User: An exposed phenylalanine sits on a strand of Bacillus exosporium protein C, at the site facing this 90-residue helical minibinder.

Target: MGTAGPTGPTGPASPQTAIFFNNLFGSTSVYNPPTIPLNTEVTVVSVPNVSVTSGQNIKVDYALAIEAVNTANSNIIVEIRLYRGGTLVQTRIFNRSLAAAGTQRFPLASTIVDTVPATATVEYSVRVVVTTASNVTSAAAFNRDLNLIRFP

Starting binder: HHEEEEEESEEEEQYQRRQQRNQQAQDFFNRKLRELERRGGIPPNLEQDIQDFIYNMGLTPQEQQEMQQIMEQMKRMLEQALEIMQQHHQ

Predicted starting complex, target first:
Amino acid sequence: MGTAGPTGPTGPASPQTAIFFNNLFGSTSVYNPPTIPLNTEVTVVSVPNVSVTSGQNIKVDYALAIEAVNTANSNIIVEIRLYRGGTLVQTRIFNRSLAAAGTQRFPLASTIVDTVPATATVEYSVRVVVTTASNVTSAAAFNRDLNLIRFP
Amino acid sequence: HHEEEEEESEEEEQYQRRQQRNQQAQDFFNRKLRELERRGGIPPNLEQDIQDFIYNMGLTPQEQQEMQQIMEQMKRMLEQALEIMQQHHQ
């Protein structure tokens, strides 16, 4: 629950403004058949232990790059999913078609204000799902940032 | 199997060290956020305090580069937090 000191019956925590974050340099594979086939949800960064109070607003920012290795006339469709614990709170869809073969890295970022429905300690996570891969050999998520500002 | 097990153990150890450093940085910036709230503005010694924090972590060159990027991001978050507080007249 919150960071209230040792007291009798626990009242609602009055959490102050706080910053939570995680950053993972390098990469995490998100598509690499047969090991990671299409429609496989991969957590690419998470921020654990976020104490929240019902009705509280959390500003959530994430950034990452998706790198795809493709052959000619490729298409990739990727969902970037933001979770509060086990609850999906945002989906962004990335769709890219390329005529030329190569390795391409695409930067992605999103901002949302998440209004928390219940007092809890939760994990926020960004998860990636490749839902379409035509002429795509593999894909990975690079340089993942997940940043939170909790409002009082 | 032995080499695979060692490689996985080293990756897990690096991940845990990185998470510990990120937690330390988070704690540092939340202390700076408290100072920002008390003063009504960016702490005057913030940059020096950041550099002292990084120095005292004893980082490798690669880890220092990563931490500098994290610190730049956290400074932007402090600025955003200040703007939010001012818009709500705290």

Expert: All structures and binding effects here are computed, not measured. Replacements are in the binder, and each mutant is compared with the best design so far.

User: Does Ile70 to Val push predicted affinity up or down?

Expert: Neither, it seems, so Ile stays. From helix 3, Ile70 rests on target Phe21, Asn23 and Phe25. The shorter Val keeps only Phe21, while binder Met74 gains target Ile19.

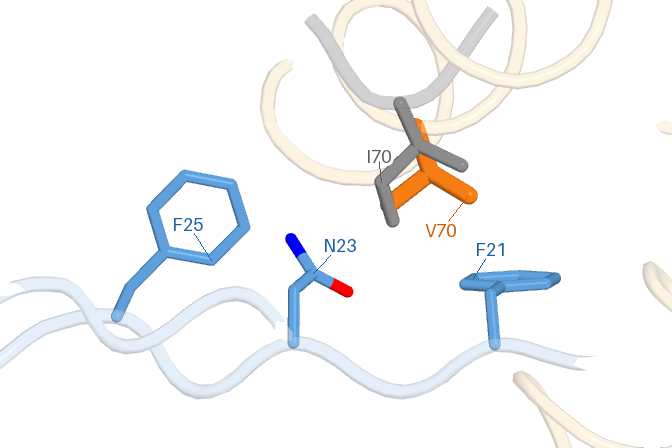
Ile70 to Val beside target Phe21, Asn23 and Phe25, with the old side chain gray, the new one orange and target residues blue. Each close-up shows one of several predicted models, with close polar atoms joined by dashes; only those that persist from model to model count as bonds in the text.

User: Evaluate Glu37 to Ile: better, worse or equivalent?

Expert: Worse, by prediction. Glu37, in helix 1, grazes target Gln16 and Thr17; Ile grazes only Thr17, and binder Arg34 loses contacts with both. Ile's branching near the backbone may suit this helix poorly.

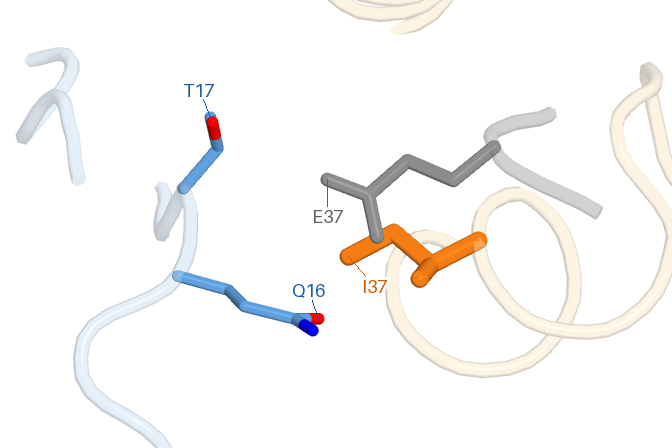
Glu37 to Ile, with target Gln16 and Thr17.

User: Pick the word for Gln69 to Glu: stronger or weaker?

Expert: Neither; predicted binding is about equal, and Gln stays. Gln69 lies against target Phe25, which Glu only brushes, so that contact seems dispensable.

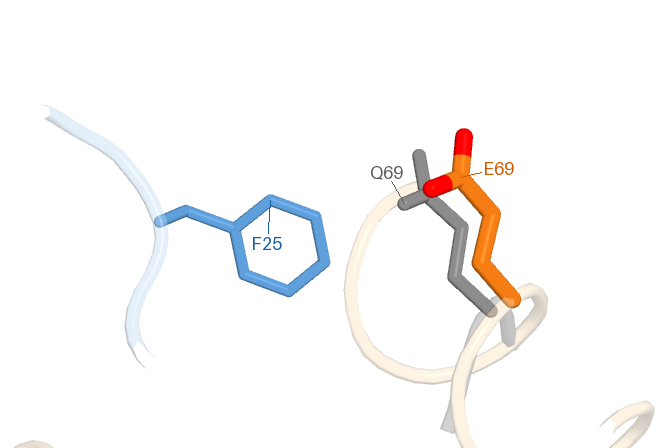
Gln69 to Glu, with target Phe25.

User: Is the mutant with Glu37 to Asp, Gln73 to Met and Met77 to Phe a stronger binder?

Expert: No, it is predicted weaker, and its placement is unreliable. Previously, Gln73 meets target Asn147, and Met77 nestles among target Ile19, Asn147, Leu148 and Ile149. A rigid ring may fit there poorly, but no replacement is tested alone.

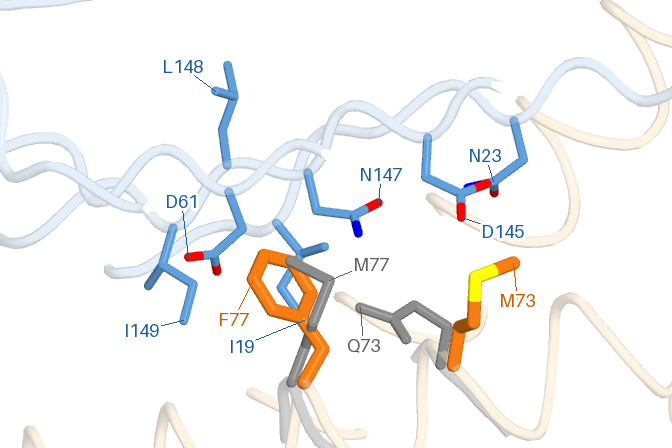
Met77 to Phe and Gln73 to Met, with target residues including Ile19, Asn147 and Ile149.

User: Do Tyr15 to Phe, Asn30 to Met and Leu78 to Asn move affinity up or down?

Expert: Far down, in the prediction, with no trustworthy pose. Tyr15 originally touches target Leu24, and Leu78 target Ile19. Asn30 hydrogen-bonds to that isoleucine's backbone, which a Met side chain cannot mimic, a possible contributor.

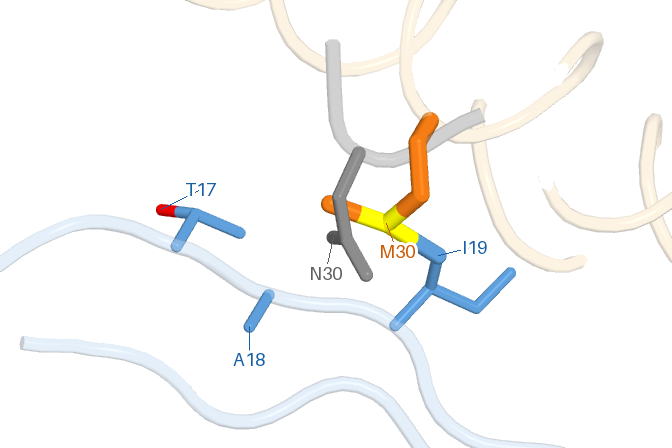
Asn30 to Met, with target Thr17, Ala18 and Ile19.

User: How do you rate Gln23 to Arg with Met85 to Tyr?

Expert: A better predicted binder, and both carry forward. Arg23 grazes target Pro48 and Asn49, where Gln had no steady partner. Tyr85 gives up Met's contact with target Thr17, while binder His88 gains target Pro152. Which replacement helps is unresolved.

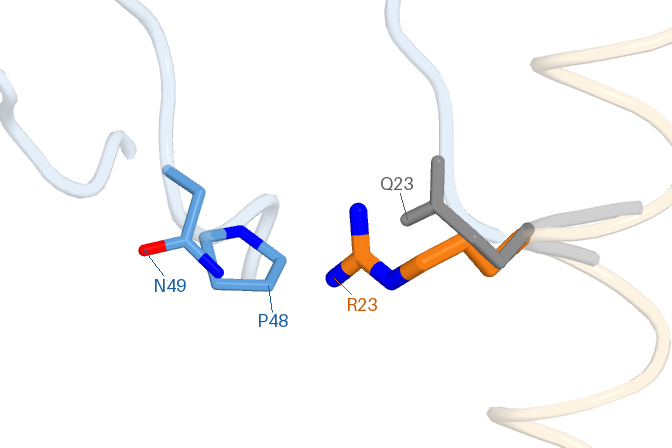
Gln23 to Arg, with target Pro48 and Asn49.

User: Stronger or weaker with His88 to Gln?

Expert: Stronger, as modelled, so Gln is kept. Near the end of helix 3, His rests on target Pro152 while Gln hardly reaches it, so the contacts don't explain the gain.

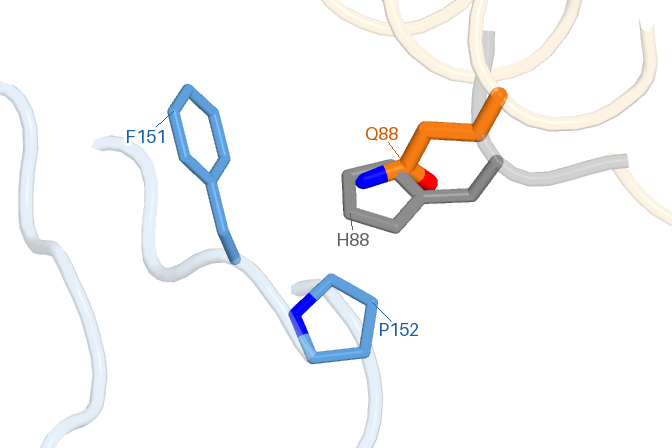
His88 to Gln, with target Phe151 and Pro152.

User: Does Leu33 to Asp with Met74 to Thr make a stronger binder?

Expert: No, it is predicted far weaker, with no dependable pose. Leu33 covers target Thr17, Ala18 and Ile19, and Met74 meets target Phe21. Burying Asp's charge there is plausibly costly, though Thr may contribute.

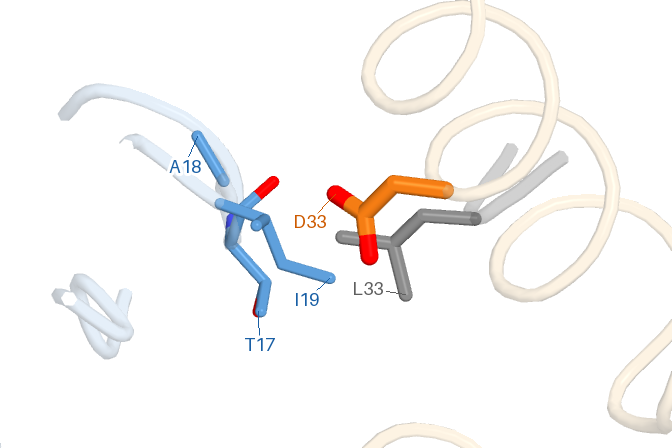
Leu33 to Asp, with target Thr17, Ala18 and Ile19, the mutant overlaid on the earlier pose.

User: On this background, does Ile70 to Val shift affinity up or down?

Expert: Neither, by prediction; Ile remains. Val again keeps target Phe21 while dropping Asn23 and Phe25, and binder Asn22 gains a hydrogen bond to target Asn23.

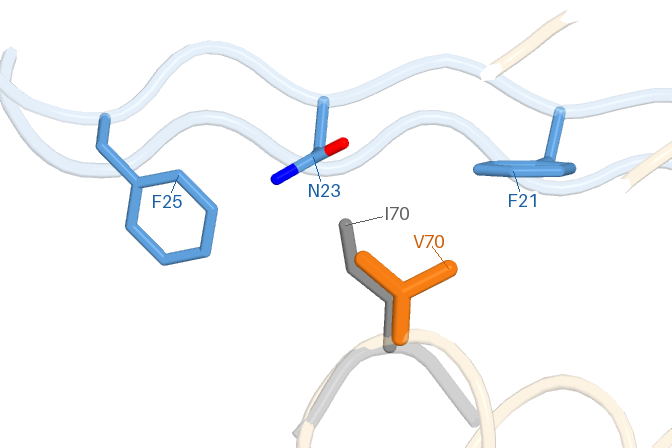
Ile70 to Val, with target Phe21, Asn23 and Phe25.

User: Evaluate Arg18 to Gln, Asp52 to Gln and Gln80 to Glu together.

Expert: A better predicted binder, and all three are kept. Unlike Arg, Gln18 settles on target Leu24 and hydrogen-bonds to the Phe25 backbone. Glu80 turns a hydrogen bond with target Lys59 into a salt bridge, despite the like charge of target Asp61 nearby. Position 52 makes no steady contact either way. Either new interaction could account for the gain.

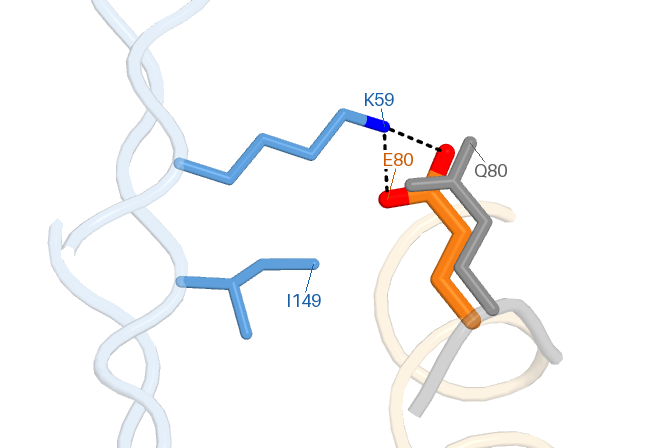
Gln80 to Glu, with target Lys59 and Ile149.

User: Stronger or weaker with Glu37 to Tyr, Leu78 to Ile and Glu80 to Arg?

Expert: Much weaker, as computed. Tyr37 gains packing on target Thr17, but Ile78 loses a light touch on target Ile19, and Arg80 loses target Lys59 and Ile149. Putting a positive charge by that lysine is a likely, though unisolated, cause.

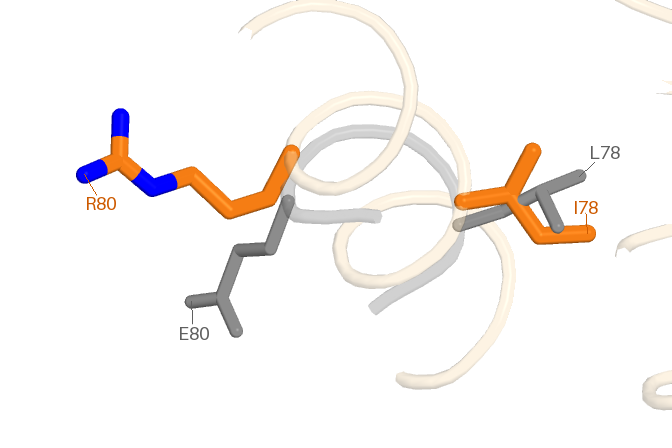
Glu80 to Arg and Leu78 to Ile, with the old binder overlaid on the new pose and no target residue near enough to draw.

User: Is the mutant with Gln73 to Val, Met77 to Ile and Leu78 to Tyr stronger?

Expert: No, it is predicted far weaker. Val73 loses a faint contact with target Asn23, and Ile77 loses target Leu148, though Tyr78 sits more fully on target Ile19. Val and Ile may both strain helix 3, but the blame can't be divided.

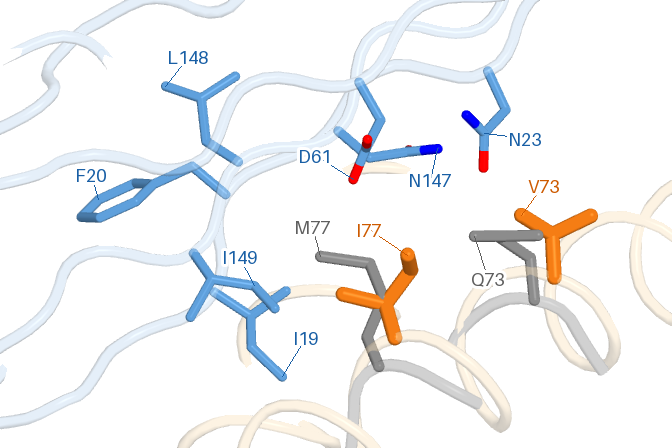
Met77 to Ile and Gln73 to Val, with target residues including Ile19, Asn147 and Leu148.

User: Does Met74 to Ala send affinity up or down?

Expert: Up, in the prediction, and it joins the best design so far. Ala still touches target Phe21, and binder Met77 now reaches that ring too. Binder Asn22 shifts its packing from Phe21 to target Asn22 and Asn23, while binder Ile70 loses Asn23. The small, helix-friendly Ala probably lets its neighbors settle around the ring.

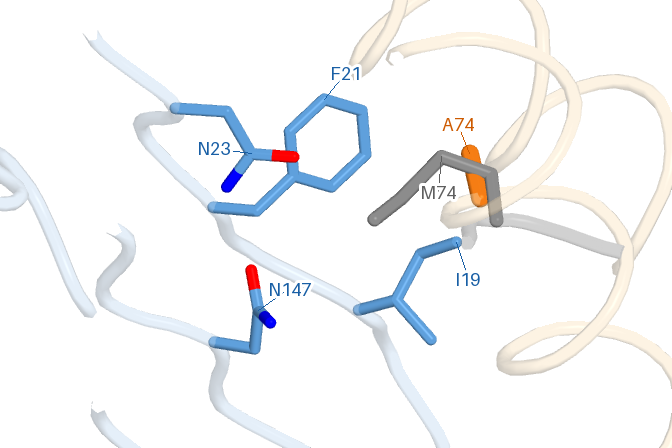
Met74 to Ala, with target Ile19, Phe21, Asn23 and Asn147.

User: With Ala74 present, is Ile70 to Val better, worse or equivalent?

Expert: Equivalent, as modelled, so Ile stays. Both now contact target Phe21 and Phe25, suggesting the extra carbon adds little.

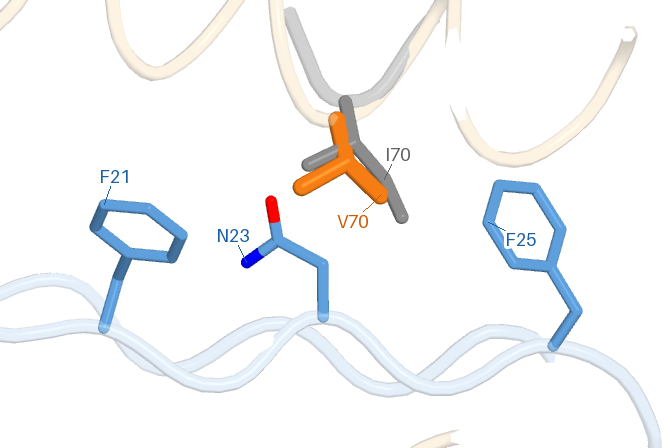
Ile70 to Val, with target Phe21, Asn23 and Phe25.

User: Stronger or weaker with Gln19 to Tyr, Leu33 to Gln and Glu66 to Arg?

Expert: Far weaker, by prediction. Tyr19 trades a hydrogen bond to target Asn22 for packing on target Pro48. Gln33 keeps target Thr17 but loses Ala18, while Arg66 stays on target Phe25. A polar residue at 33 again accompanies a large drop, though never alone.

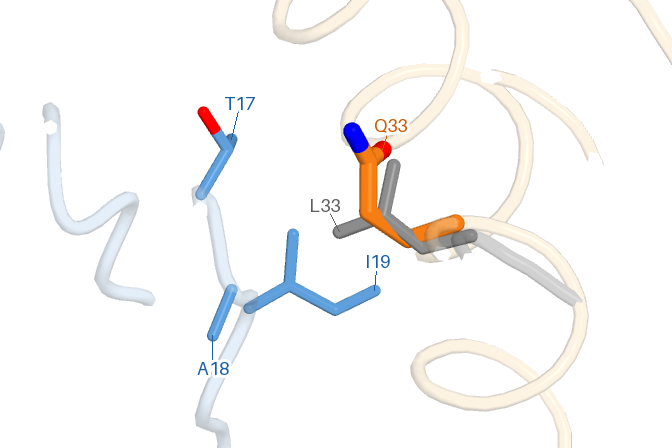
Leu33 to Gln, with target Thr17, Ala18 and Ile19.

User: Do Gln19 to Ile, Phe29 to Leu, Glu37 to Gly and Glu66 to Lys give a stronger binder?

Expert: No, a much weaker one is predicted. Binder Ile19 cannot keep the hydrogen bond to target Asn22, position 29 moves from target Ile19 to Phe21, and Gly37 loses its slight contact with target Thr17. Lys66 gains a salt bridge with target Asp145, but binder Gln69 and Ile70 leave target Phe25. The losses apparently outweigh the new bridge.

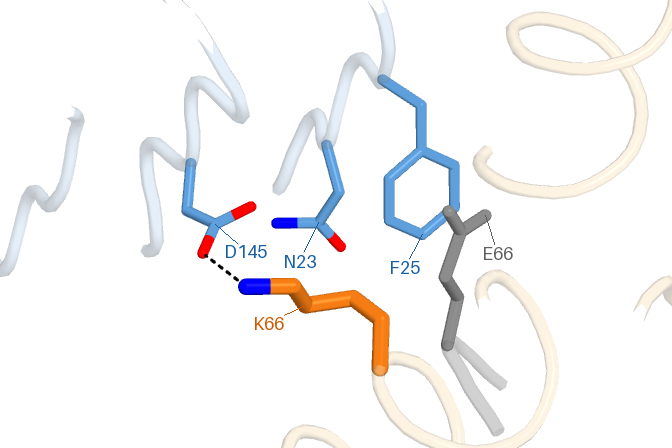
Glu66 to Lys, with target Asn23, Phe25 and Asp145, the old binder overlaid on the new pose.

User: Does Tyr55 to Arg push affinity up or down?

Expert: Neither, the prediction suggests, and Tyr remains. This helix 2 position makes no steady target contact with either side chain.

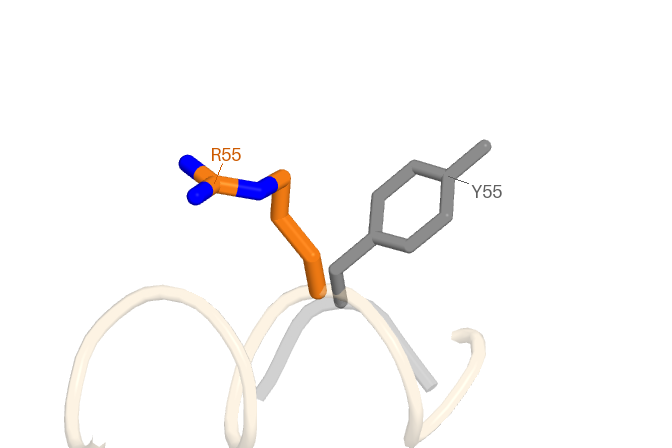
Tyr55 to Arg, with no target residue near enough to draw.

User: Evaluate Glu3 to His, Glu37 to Leu, Gln64 to Glu and Met71 to Ala.

Expert: A better predicted binder, and all four are kept. Leu37 rests on target Thr17, which Glu only skimmed; the other three have no steady target contact before or after. Binder Gln88 gains a hydrogen bond to the target Pro152 backbone and Ile70 regains target Asn23, though Arg34 loses its bond to the Thr17 backbone. Leu offers a nonpolar contact and suits helices, but its share is unknown.

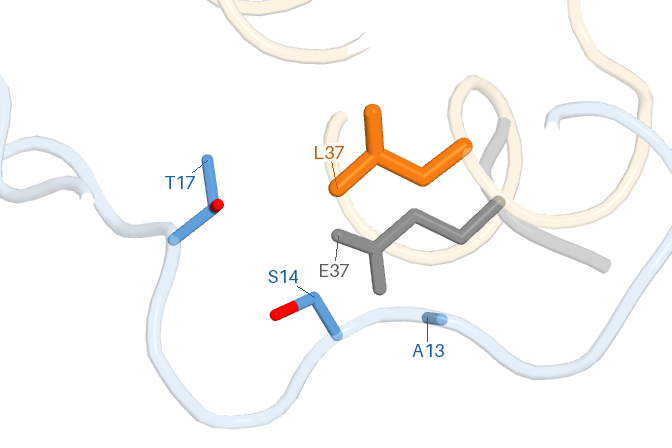
Glu37 to Leu, with target Ala13, Ser14 and Thr17.

User: Which design is best overall, and what does this target want?

Expert: That last mutant, predicted to bind far better than the start, with a confidently modelled interface.

Final binder: HHHEEEEESEEEEQYQRQQQRNRQAQDFFNRKLRELLRRGGIPPNLEQDIQQFIYNMGLTPQEEQEMQQIAEQAKRMLEEALEIYQQQHQ

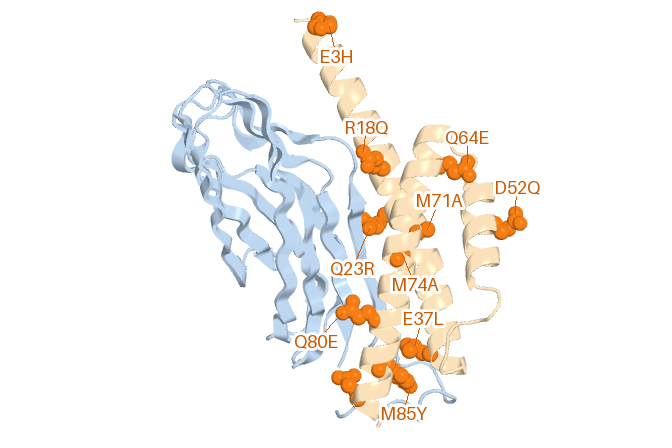
The final complex, target pale blue and binder pale orange, with side chains that differ from the start as orange spheres.

The predictions favor nonpolar side chains around target Phe21: binder Ala25, Ile or Val at 70, a small Ala74, and a flexible Met77 that also reaches target Ile19 and Leu148. Binder Leu33 and Leu37 cover target Thr17, and Ile84 meets target Phe151.

Along helix 1, they favor amides for hydrogen bonding: binder Gln18, Asn22, Gln26 and Asn30 to the target backbone, and Gln19 to target Asn22. On helix 3, they favor Glu80 opposite target Lys59, and Gln at 88.

They disfavor Ile at binder position 37. With less certainty, since these come only in combinations, they also argue against polar residues at 33, a positive charge at 80, Phe or Ile at 77, and losing the amides at 19 and 30.